Scientist: Our target is a protein with an EF-Tu-like domain from Candidatus Curtissbacteria, possibly just one domain of it, and our binder is a nanobody.

Target sequence: MITNQKVGTVTHYYDKIQVAVVKLTKGDLKIGDKVEFLDKSGSPFTQTVSSMQIEHANIDIAKSGDEFGLKTEKPVKTNSPITKVA

Starting nanobody: QVQLVESGGGLVQAGGSLRLSCAASGSISSIFNVGWYRQAPGKERELVAAILWAGDSTYYADSVKGRFTISRDNAKNTVYLQMNSLKPEDTAVYYCAADSLRRKKEYWGQGTQVTVSS

Predicted structure:
């Protein structure tokens, strides 16, 4: 069963170091999960979660309610959804 | 509150090297990333290098790639910019700046002058 589900929102984007600030509102995310973002033009792309951080630490798991940095492969549109890919 | 103090600037001949330091104090646990910016007279401030406080991601502007290296020593709450093979066009005031993730705040140092003579 393939069901893509919105898990949060990109609340800010650091263009130069390519890090999205994500507020997770549903479920969890782990290193190795696949997610879908919208790029700056609004086109979807999929990537593996390879790196997540809070201010003082790398994290391996983000939970609903967390706000964290997530390394992206391409620039991502601010105020756009992040969707977990099954 | 985060306070940032730059040091290590000075006068150097073209081809020389300098190492800038950015010492952070105050609410250090709120720092997410640190960047080095520069501003030459009459020009806009530009980001030359950036590093995550807790991760491995770095950024370098094309004009400094291969010559500048950003690094950090979290035990000393300090970020460094090693500047090698300096050129007159690197002449500028260099500022460090830090961002917080959840507060959406920017913190800036007062700057350190780097002058590269030909």
């Amino acid at each position: 069963m393939i069901t893509n589900q919105k898990v949060g929102t990109v609340t800010h984007y650091y263009d130069k170091i390519q890090v999205a600030v994500v507020k997770l509102t549903k479920g969890d995310l782990k290193i190795g999960d696949k997610v879908e973002f919208l790029d700056k033009s609004g086109s979807p792309f999929t990537q593996t979660v390879s790196s997540m951080q809070i201010e003082h630490a790398n994290i391996d798991i983000a939970k609903s309610g967390d706000e964290f940095g997530l390394k992206t492969e391409k620039p991502v549109k601010t105020n756009s959804p992040i969707t977990k890919v099954a | 509150q985060v306070q940032l103090v730059e040091s290590g600037g000075g006068l150097v001949q073209a081809g020389g090297s300098l190492r800038l330091s950015c010492a952070a104090s105050g609410s250090i646990s709120s720092i997410f990333n640190v960047g080095w910016y520069r501003q030459a007279p009459g020009k806009e401030r530009e980001l030359v290098a950036a590093i995550l406080w807790a991760g491995d991601s770095t950024y370098y502007a094309d004009s400094v790639k291969g010559r500048f290296t950003i690094s950090r020593d979290n035990a000393k709450n300090t970020v460094y910019l090693q500047m090698n093979s300096l050129k007159p066009e690197d002449t500028a005031v260099y500022y460090c700046a830090a961002d917080s993730l959840r507060r959406k705040k920017e913190y800036w140092g007062q700057g350190t002058q780097v002058t590269v003579s030909s």

Numbering runs sequentially along each chain, without an antibody scheme. Where is the site?

Colleague: It spans target strands carrying Tyr14, Val19, Val21 and Glu67, and loops carrying Lys16, Ile17 and Glu55 through Asn58, so it mixes hydrophobic and charged surface. Every structure here, and every gain, loss or tie, is a computational estimate rather than a measurement.

Scientist: The starting design is our first reference. Its Trp53, in CDR2, grazes target Glu55. Does Trp53→Arg cost us anything in binding?

Colleague: Yes, the predicted loss is large, and no reliable pose emerges. So light a contact does not explain that.

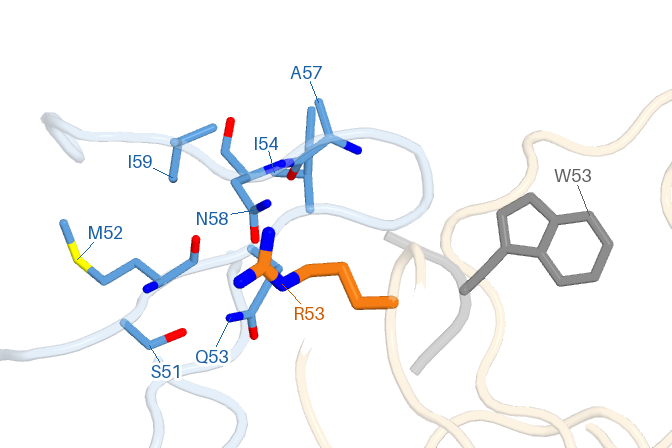
Trp53→Arg laid onto the reference pose near target Gln53, Ile54 and Ala57, with the old side chain gray, the new one orange and target residues blue. Each close-up shows one of several predicted models, with close polar atoms joined by dashes; the description keeps to bonds found in a majority of the models.

Scientist: The binder's Asp99, in CDR3, rests against target Tyr14. How would you describe the impact of Asp99→Val?

Colleague: Negative, by prediction, and the binder's placement becomes uncertain. A branched hydrocarbon may be a poor substitute for a polar group beside that tyrosine.

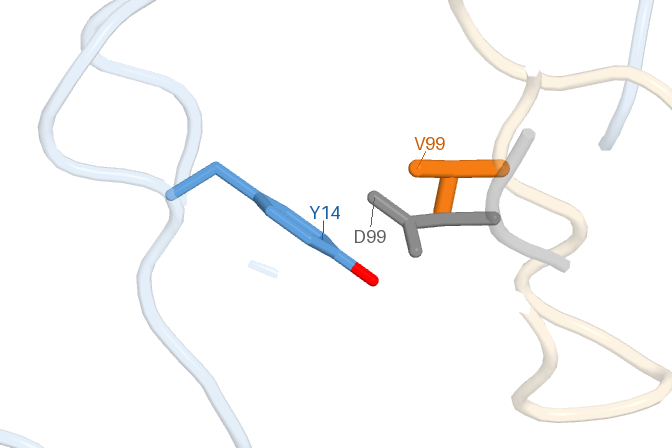
Asp99→Val beside target Tyr14.

Scientist: How would Asp99→Glu, at that same Tyr14 contact, change engagement with the target?

Colleague: Modelled engagement is about unchanged, so the reference stays. Glu99 only brushes Tyr14, and binder Leu101 loses target Phe68. Keeping the carboxylate may be what makes the extra length tolerable.

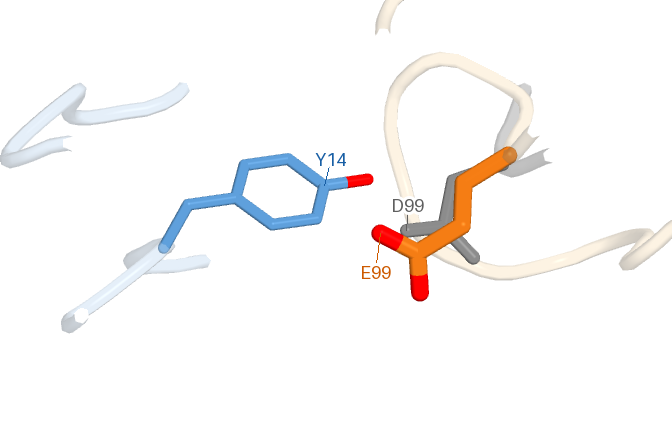
Asp99→Glu with target Tyr14.

Scientist: Binder Leu52, in CDR2, contacts target Ile17 and Gln53, while Leu101, in CDR3, contacts target Val21, Glu55 and Phe68. Would a variant with Leu52→Pro and Leu101→Thr lose grip?

Colleague: Yes, its predicted grip loosens sharply, with no dependable pose. Proline constrains the backbone and threonine offers less hydrophobic surface, but either edit could be responsible.

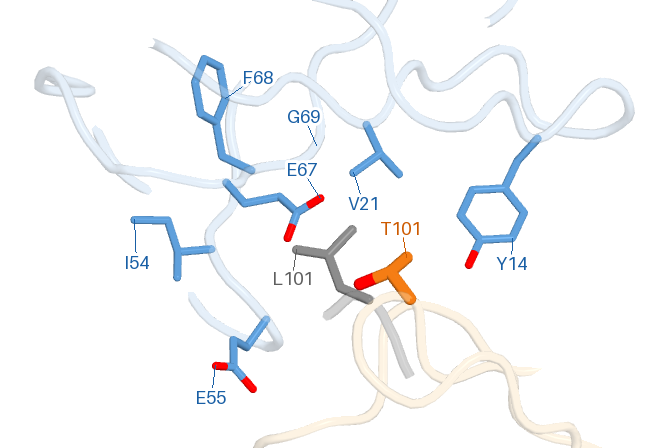
Leu101→Thr among target Val21, Glu55 and Phe68.

Scientist: In CDR1, Phe32 nestles among target Tyr14, Val19, Ile54, Glu55 and Gly69. Does Phe32→Tyr cost us binding?

Colleague: Yes, a great deal in the prediction, which finds no convincing pose. Tyrosine adds only a hydroxyl, so this pocket probably lacks room or a hydrogen-bond partner for it.

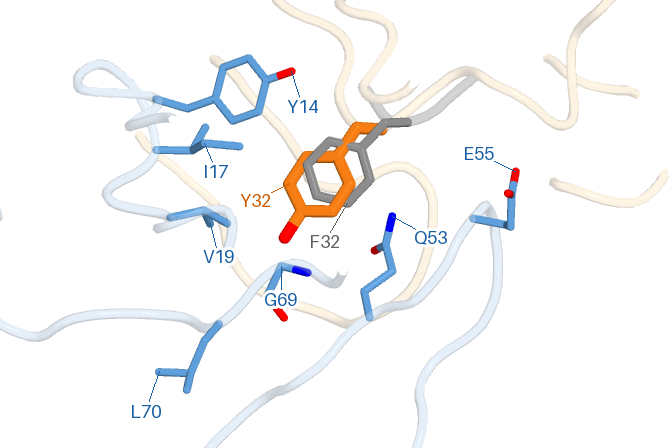
Phe32→Tyr surrounded by target Tyr14, Val19, Glu55 and Gly69.

Scientist: Asn33, also in CDR1, touches target Ile17, and binder Trp53 skims target Glu55. What is the impact of Asn33→Phe together with Trp53→Arg?

Colleague: Positive, as computed, and this becomes the reference. Phe33 lies against both target Tyr14 and Ile17, Arg53 lightly touches target Glu55 and His56, and binder Asp99 gains a hydrogen bond to Tyr14. Since Arg53 alone fares badly, the new ring covering hydrophobic surface is the likelier cause, though Phe33 is never tried alone.

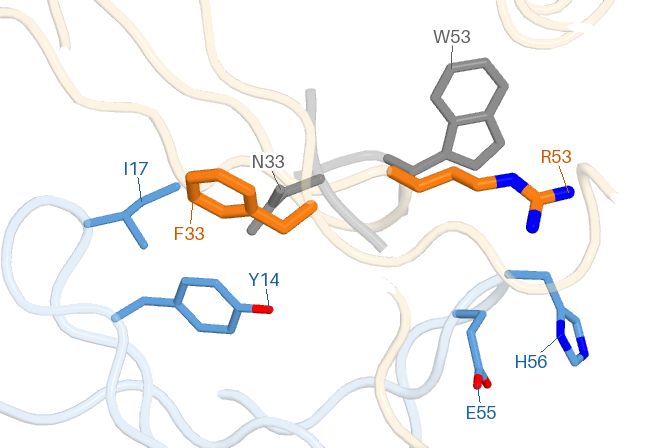
Asn33→Phe and Trp53→Arg with target Tyr14, Ile17, Glu55 and His56.

Scientist: Arg102, in CDR3, forms a salt bridge with target Glu55 and a hydrogen bond to the backbone of target Glu67. How would Arg102→Phe change engagement?

Colleague: It greatly weakens predicted engagement, leaving the pose unresolved. Phenylalanine's side chain can make neither interaction, and probably suits this acidic patch poorly.

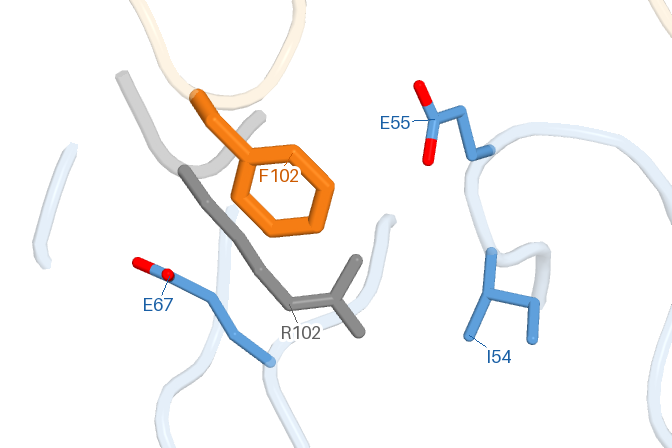
Arg102→Phe near target Glu55 and Glu67.

Scientist: Thr58, in CDR2, makes only glancing contact with target Ile17. Would the Thr58→Ile variant lose grip?

Colleague: No, its grip is expected to tighten, and it becomes the reference. Ile58 still just grazes Ile17, while binder Lys104 gains a salt bridge with target Glu67. The local contact explains little, so the effect may be indirect.

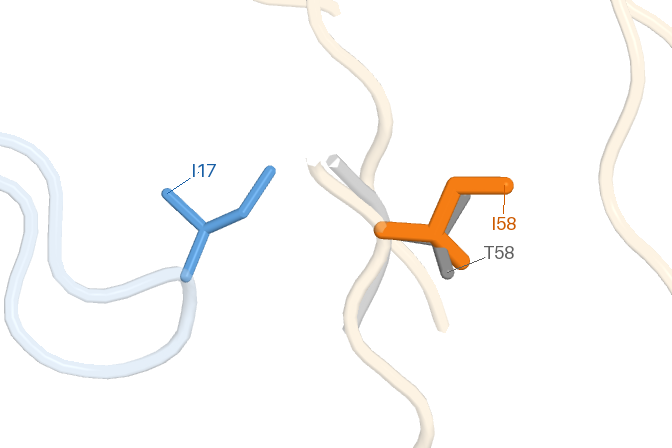
Thr58→Ile next to target Ile17.

Scientist: Binder Leu101 still sits against target Val21, Glu55 and Phe68. Does Leu101→Arg cost us anything?

Colleague: Yes, predicted binding falls steeply, and no pose is trustworthy. Despite the acids nearby, a charge probably fits badly against valine and phenylalanine.

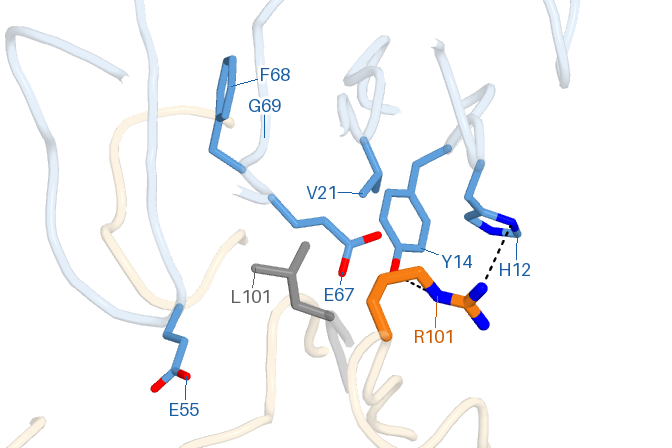
Leu101→Arg amid target Val21, Glu55, Glu67 and Phe68.

Scientist: And the impact of Leu101→Asn, starting from those same contacts?

Colleague: Strongly negative in the model, again without a settled pose. Asparagine is near leucine in size but polar, which suggests this position needs hydrophobic surface.

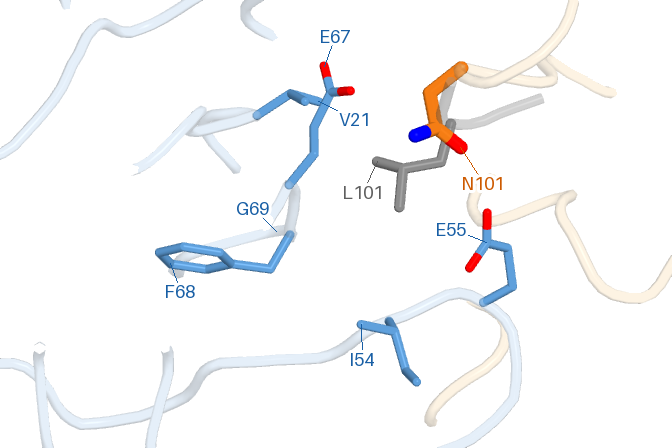
Leu101→Asn overlaid on the reference pose, near target Val21, Glu55 and Phe68.

Scientist: In the present reference, binder Arg53 leans on target Glu55. How would Arg53→Asp change engagement?

Colleague: Computed engagement is much weaker. Asp53 and the backbone of binder Ser29 hydrogen-bond to target His56, but binder Phe32, Ala54 and Gly55 lose their respective contacts with target Gly69, His56 and Asn58. An acid near Glu55 may be repelled, shifting the loop.

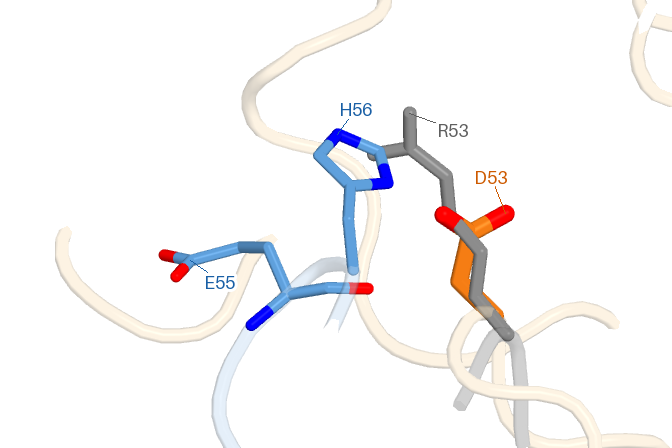
Arg53→Asp with target Glu55 and His56.

Scientist: In CDR2, Ile58 brushes target Ile17, and Tyr59 lies against target Lys16 and Ile17. With Ile58→Leu and Tyr59→Arg, would the binder lose grip?

Colleague: Yes, its modelled grip loosens greatly. Leu58 still brushes Ile17, while Arg59 trades the tyrosine's packing for a hydrogen bond to the backbone of target Asp15. Contacts form elsewhere, but binder Phe32, Leu52 and Ser57 lose target Gly69, Val19 and Ile17, respectively. Losing the ring may matter most, though these edits are not separated.

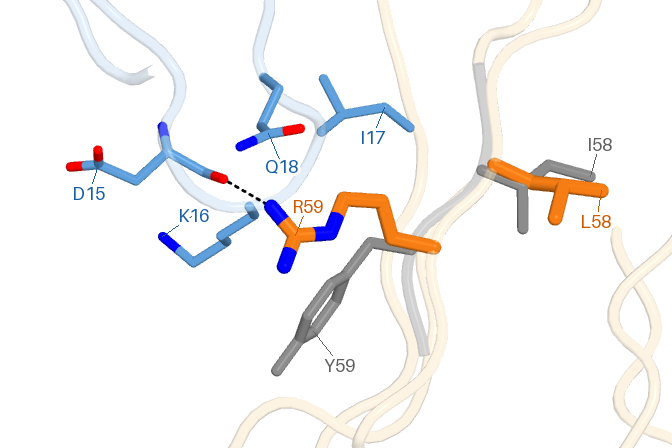
Ile58→Leu and Tyr59→Arg near target Asp15, Lys16 and Ile17.

Scientist: Binder Asp99 touches and hydrogen-bonds to target Tyr14, and Leu101 meets target Val21, Glu55 and Phe68. Does combining Asp99→Asn with Leu101→Arg cost us binding?

Colleague: Yes, a large loss is predicted, with no clear pose. Arg101 does that on its own, so we learn little about Asn99.

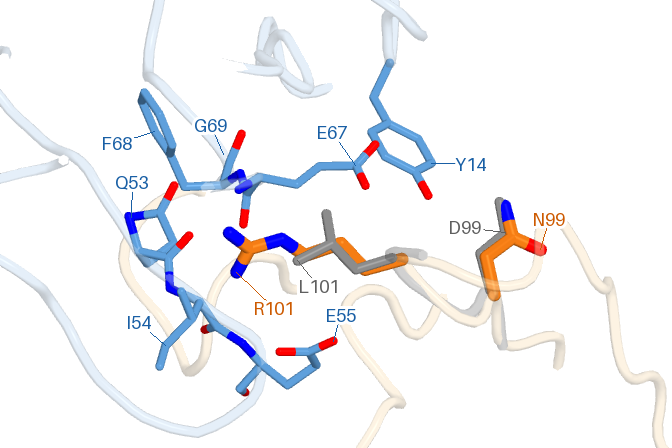
Asp99→Asn and Leu101→Arg placed on the reference pose, near target Tyr14, Glu55 and Phe68.

Scientist: Returning to binder Ile58 and its light touch on target Ile17, how would you describe the impact of Ile58→Ala?

Colleague: Negative, the prediction says. Ala58 keeps that faint contact, and binder Arg102 and Arg103 pick up target Glu67 and His12, but Lys104's salt bridge to Glu67 disappears. Isoleucine's bulk may support the binder's own shape, though the contacts cannot establish that.

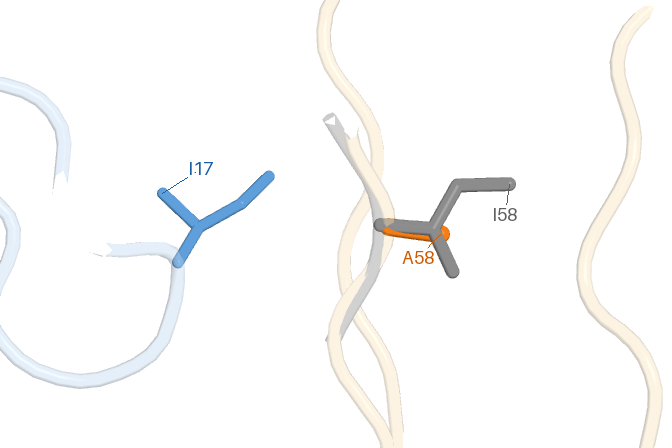
Ile58→Ala beside target Ile17.

Scientist: Ser57, in CDR2, rests on target Ile17. How would Ser57→Trp change engagement?

Colleague: It weakens predicted engagement markedly. Trp57 spreads across target Val19, Ser51 through Gln53 and Gly69 through Lys71, hydrogen-bonding to Ser51. Yet binder Phe32, Leu52 and Gly55 lose their respective holds on target Gly69, Gln53 and Asn58. The large ring seems to gain contacts by displacing its neighbors.

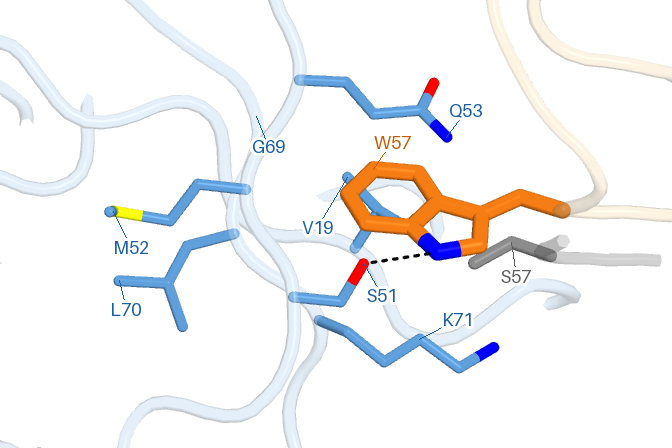
Ser57→Trp against target Val19, Ser51, Gln53 and Lys71.

Scientist: Consider binder Leu101 again, on target Val21, Glu55 and Phe68. Would the Leu101→Trp variant lose grip?

Colleague: No, its predicted grip tightens, making it the reference. Trp101 keeps Val21, now meets target His12, Tyr14 and Glu67, and makes a backbone hydrogen bond to Tyr14. Its broad, largely nonpolar ring probably covers this surface better, even though binder Lys104 loses its salt bridge.

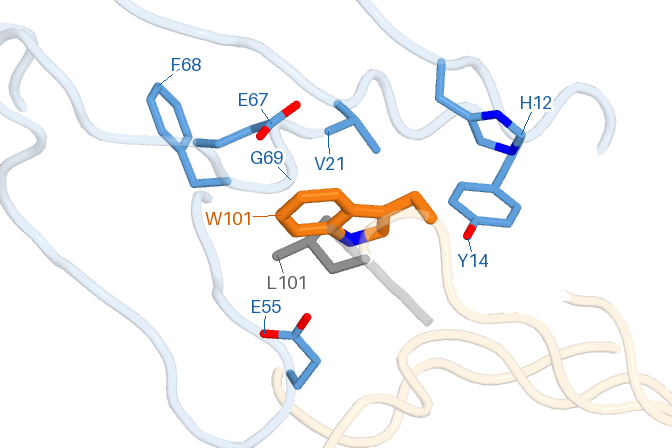
Leu101→Trp with target His12, Tyr14, Val21 and Glu67.

Scientist: Binder Tyr59 still covers target Lys16 and Ile17. Does Tyr59→Gln cost us anything?

Colleague: Yes, computed binding drops heavily, and the pose becomes doubtful. Glutamine, like arginine, probably cannot replace a flat ring against isoleucine and lysine's hydrocarbon stem.

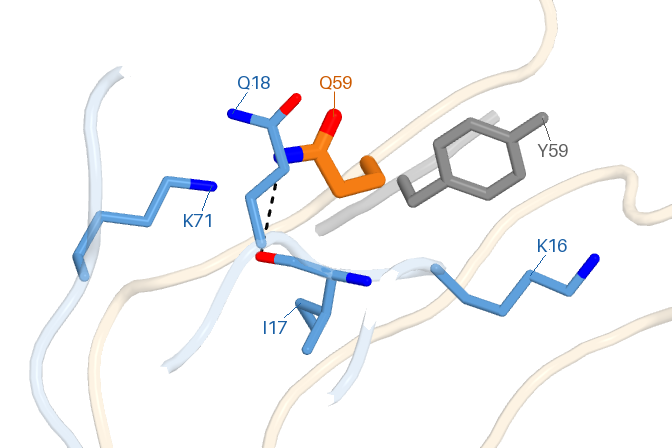
Tyr59→Gln near target Lys16 and Ile17.

Scientist: Binder Phe33 contacts target Tyr14 and Ile17, while Gly55, in CDR2, makes a backbone hydrogen bond to target Asn58. What is the impact of Phe33→Pro with Gly55→Val?

Colleague: Very negative, as modelled. Pro33 keeps only Tyr14, and Val55 finds no lasting contact. Binder Phe32 also loses target Ile54 and Glu55, and Ala54 loses target His56. Both edits restrict the backbone, so either could distort its loop.

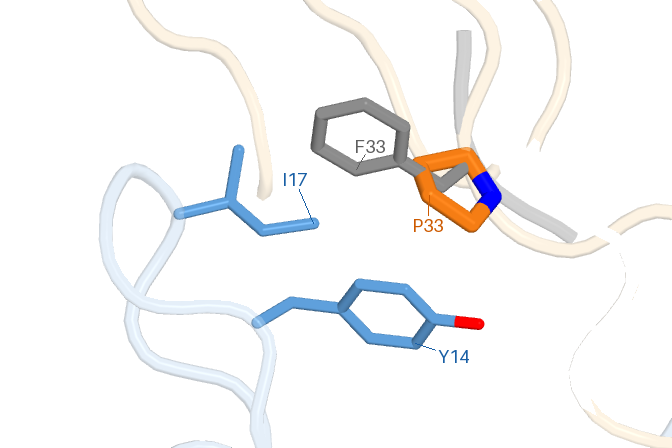
Phe33→Pro with target Tyr14 and Ile17.

Scientist: Which design comes out best overall?

Colleague: The one carrying Asn33→Phe, Trp53→Arg, Thr58→Ile and Leu101→Trp. Its predicted binding is far better than the starting design's, and its interface is modelled with confidence.

Final nanobody: QVQLVESGGGLVQAGGSLRLSCAASGSISSIFFVGWYRQAPGKERELVAAILRAGDSIYYADSVKGRFTISRDNAKNTVYLQMNSLKPEDTAVYYCAADSWRRKKEYWGQGTQVTVSS

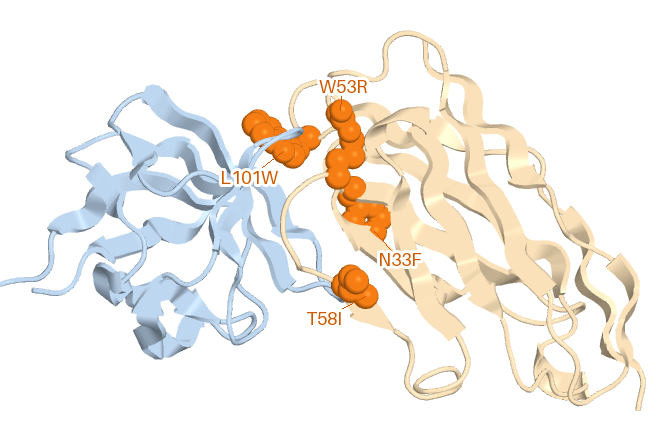
The final complex, with the target pale blue, the binder pale orange and side chains that differ from the start as orange spheres.

Scientist: So what does this target want from a binder?

Colleague: The predictions favor aromatic side chains over its hydrophobic surface. On the binder, that means Phe32 in the pocket by target Val19 and Gly69, Trp101 over target Tyr14 and Val21, Tyr59 against target Lys16 and Ile17, and probably Phe33 spanning Tyr14 and Ile17, with binder Leu52 packing nearby.

Around that core, they favor binder Arg102 paired with target Glu55, an acid at binder position 99 beside target Tyr14, and isoleucine at binder position 58, although it hardly touches the target. Binder Arg53 succeeds only alongside Phe33.

They disfavor a hydroxyl on binder Phe32, polar or charged replacements at 101, losing the ring at 59, aspartate at 53 and tryptophan at 57. The proline variants also fare poorly, though each carries another edit. New contacts tend to be a bad trade when they come at the expense of the existing CDR1 and CDR2 packing.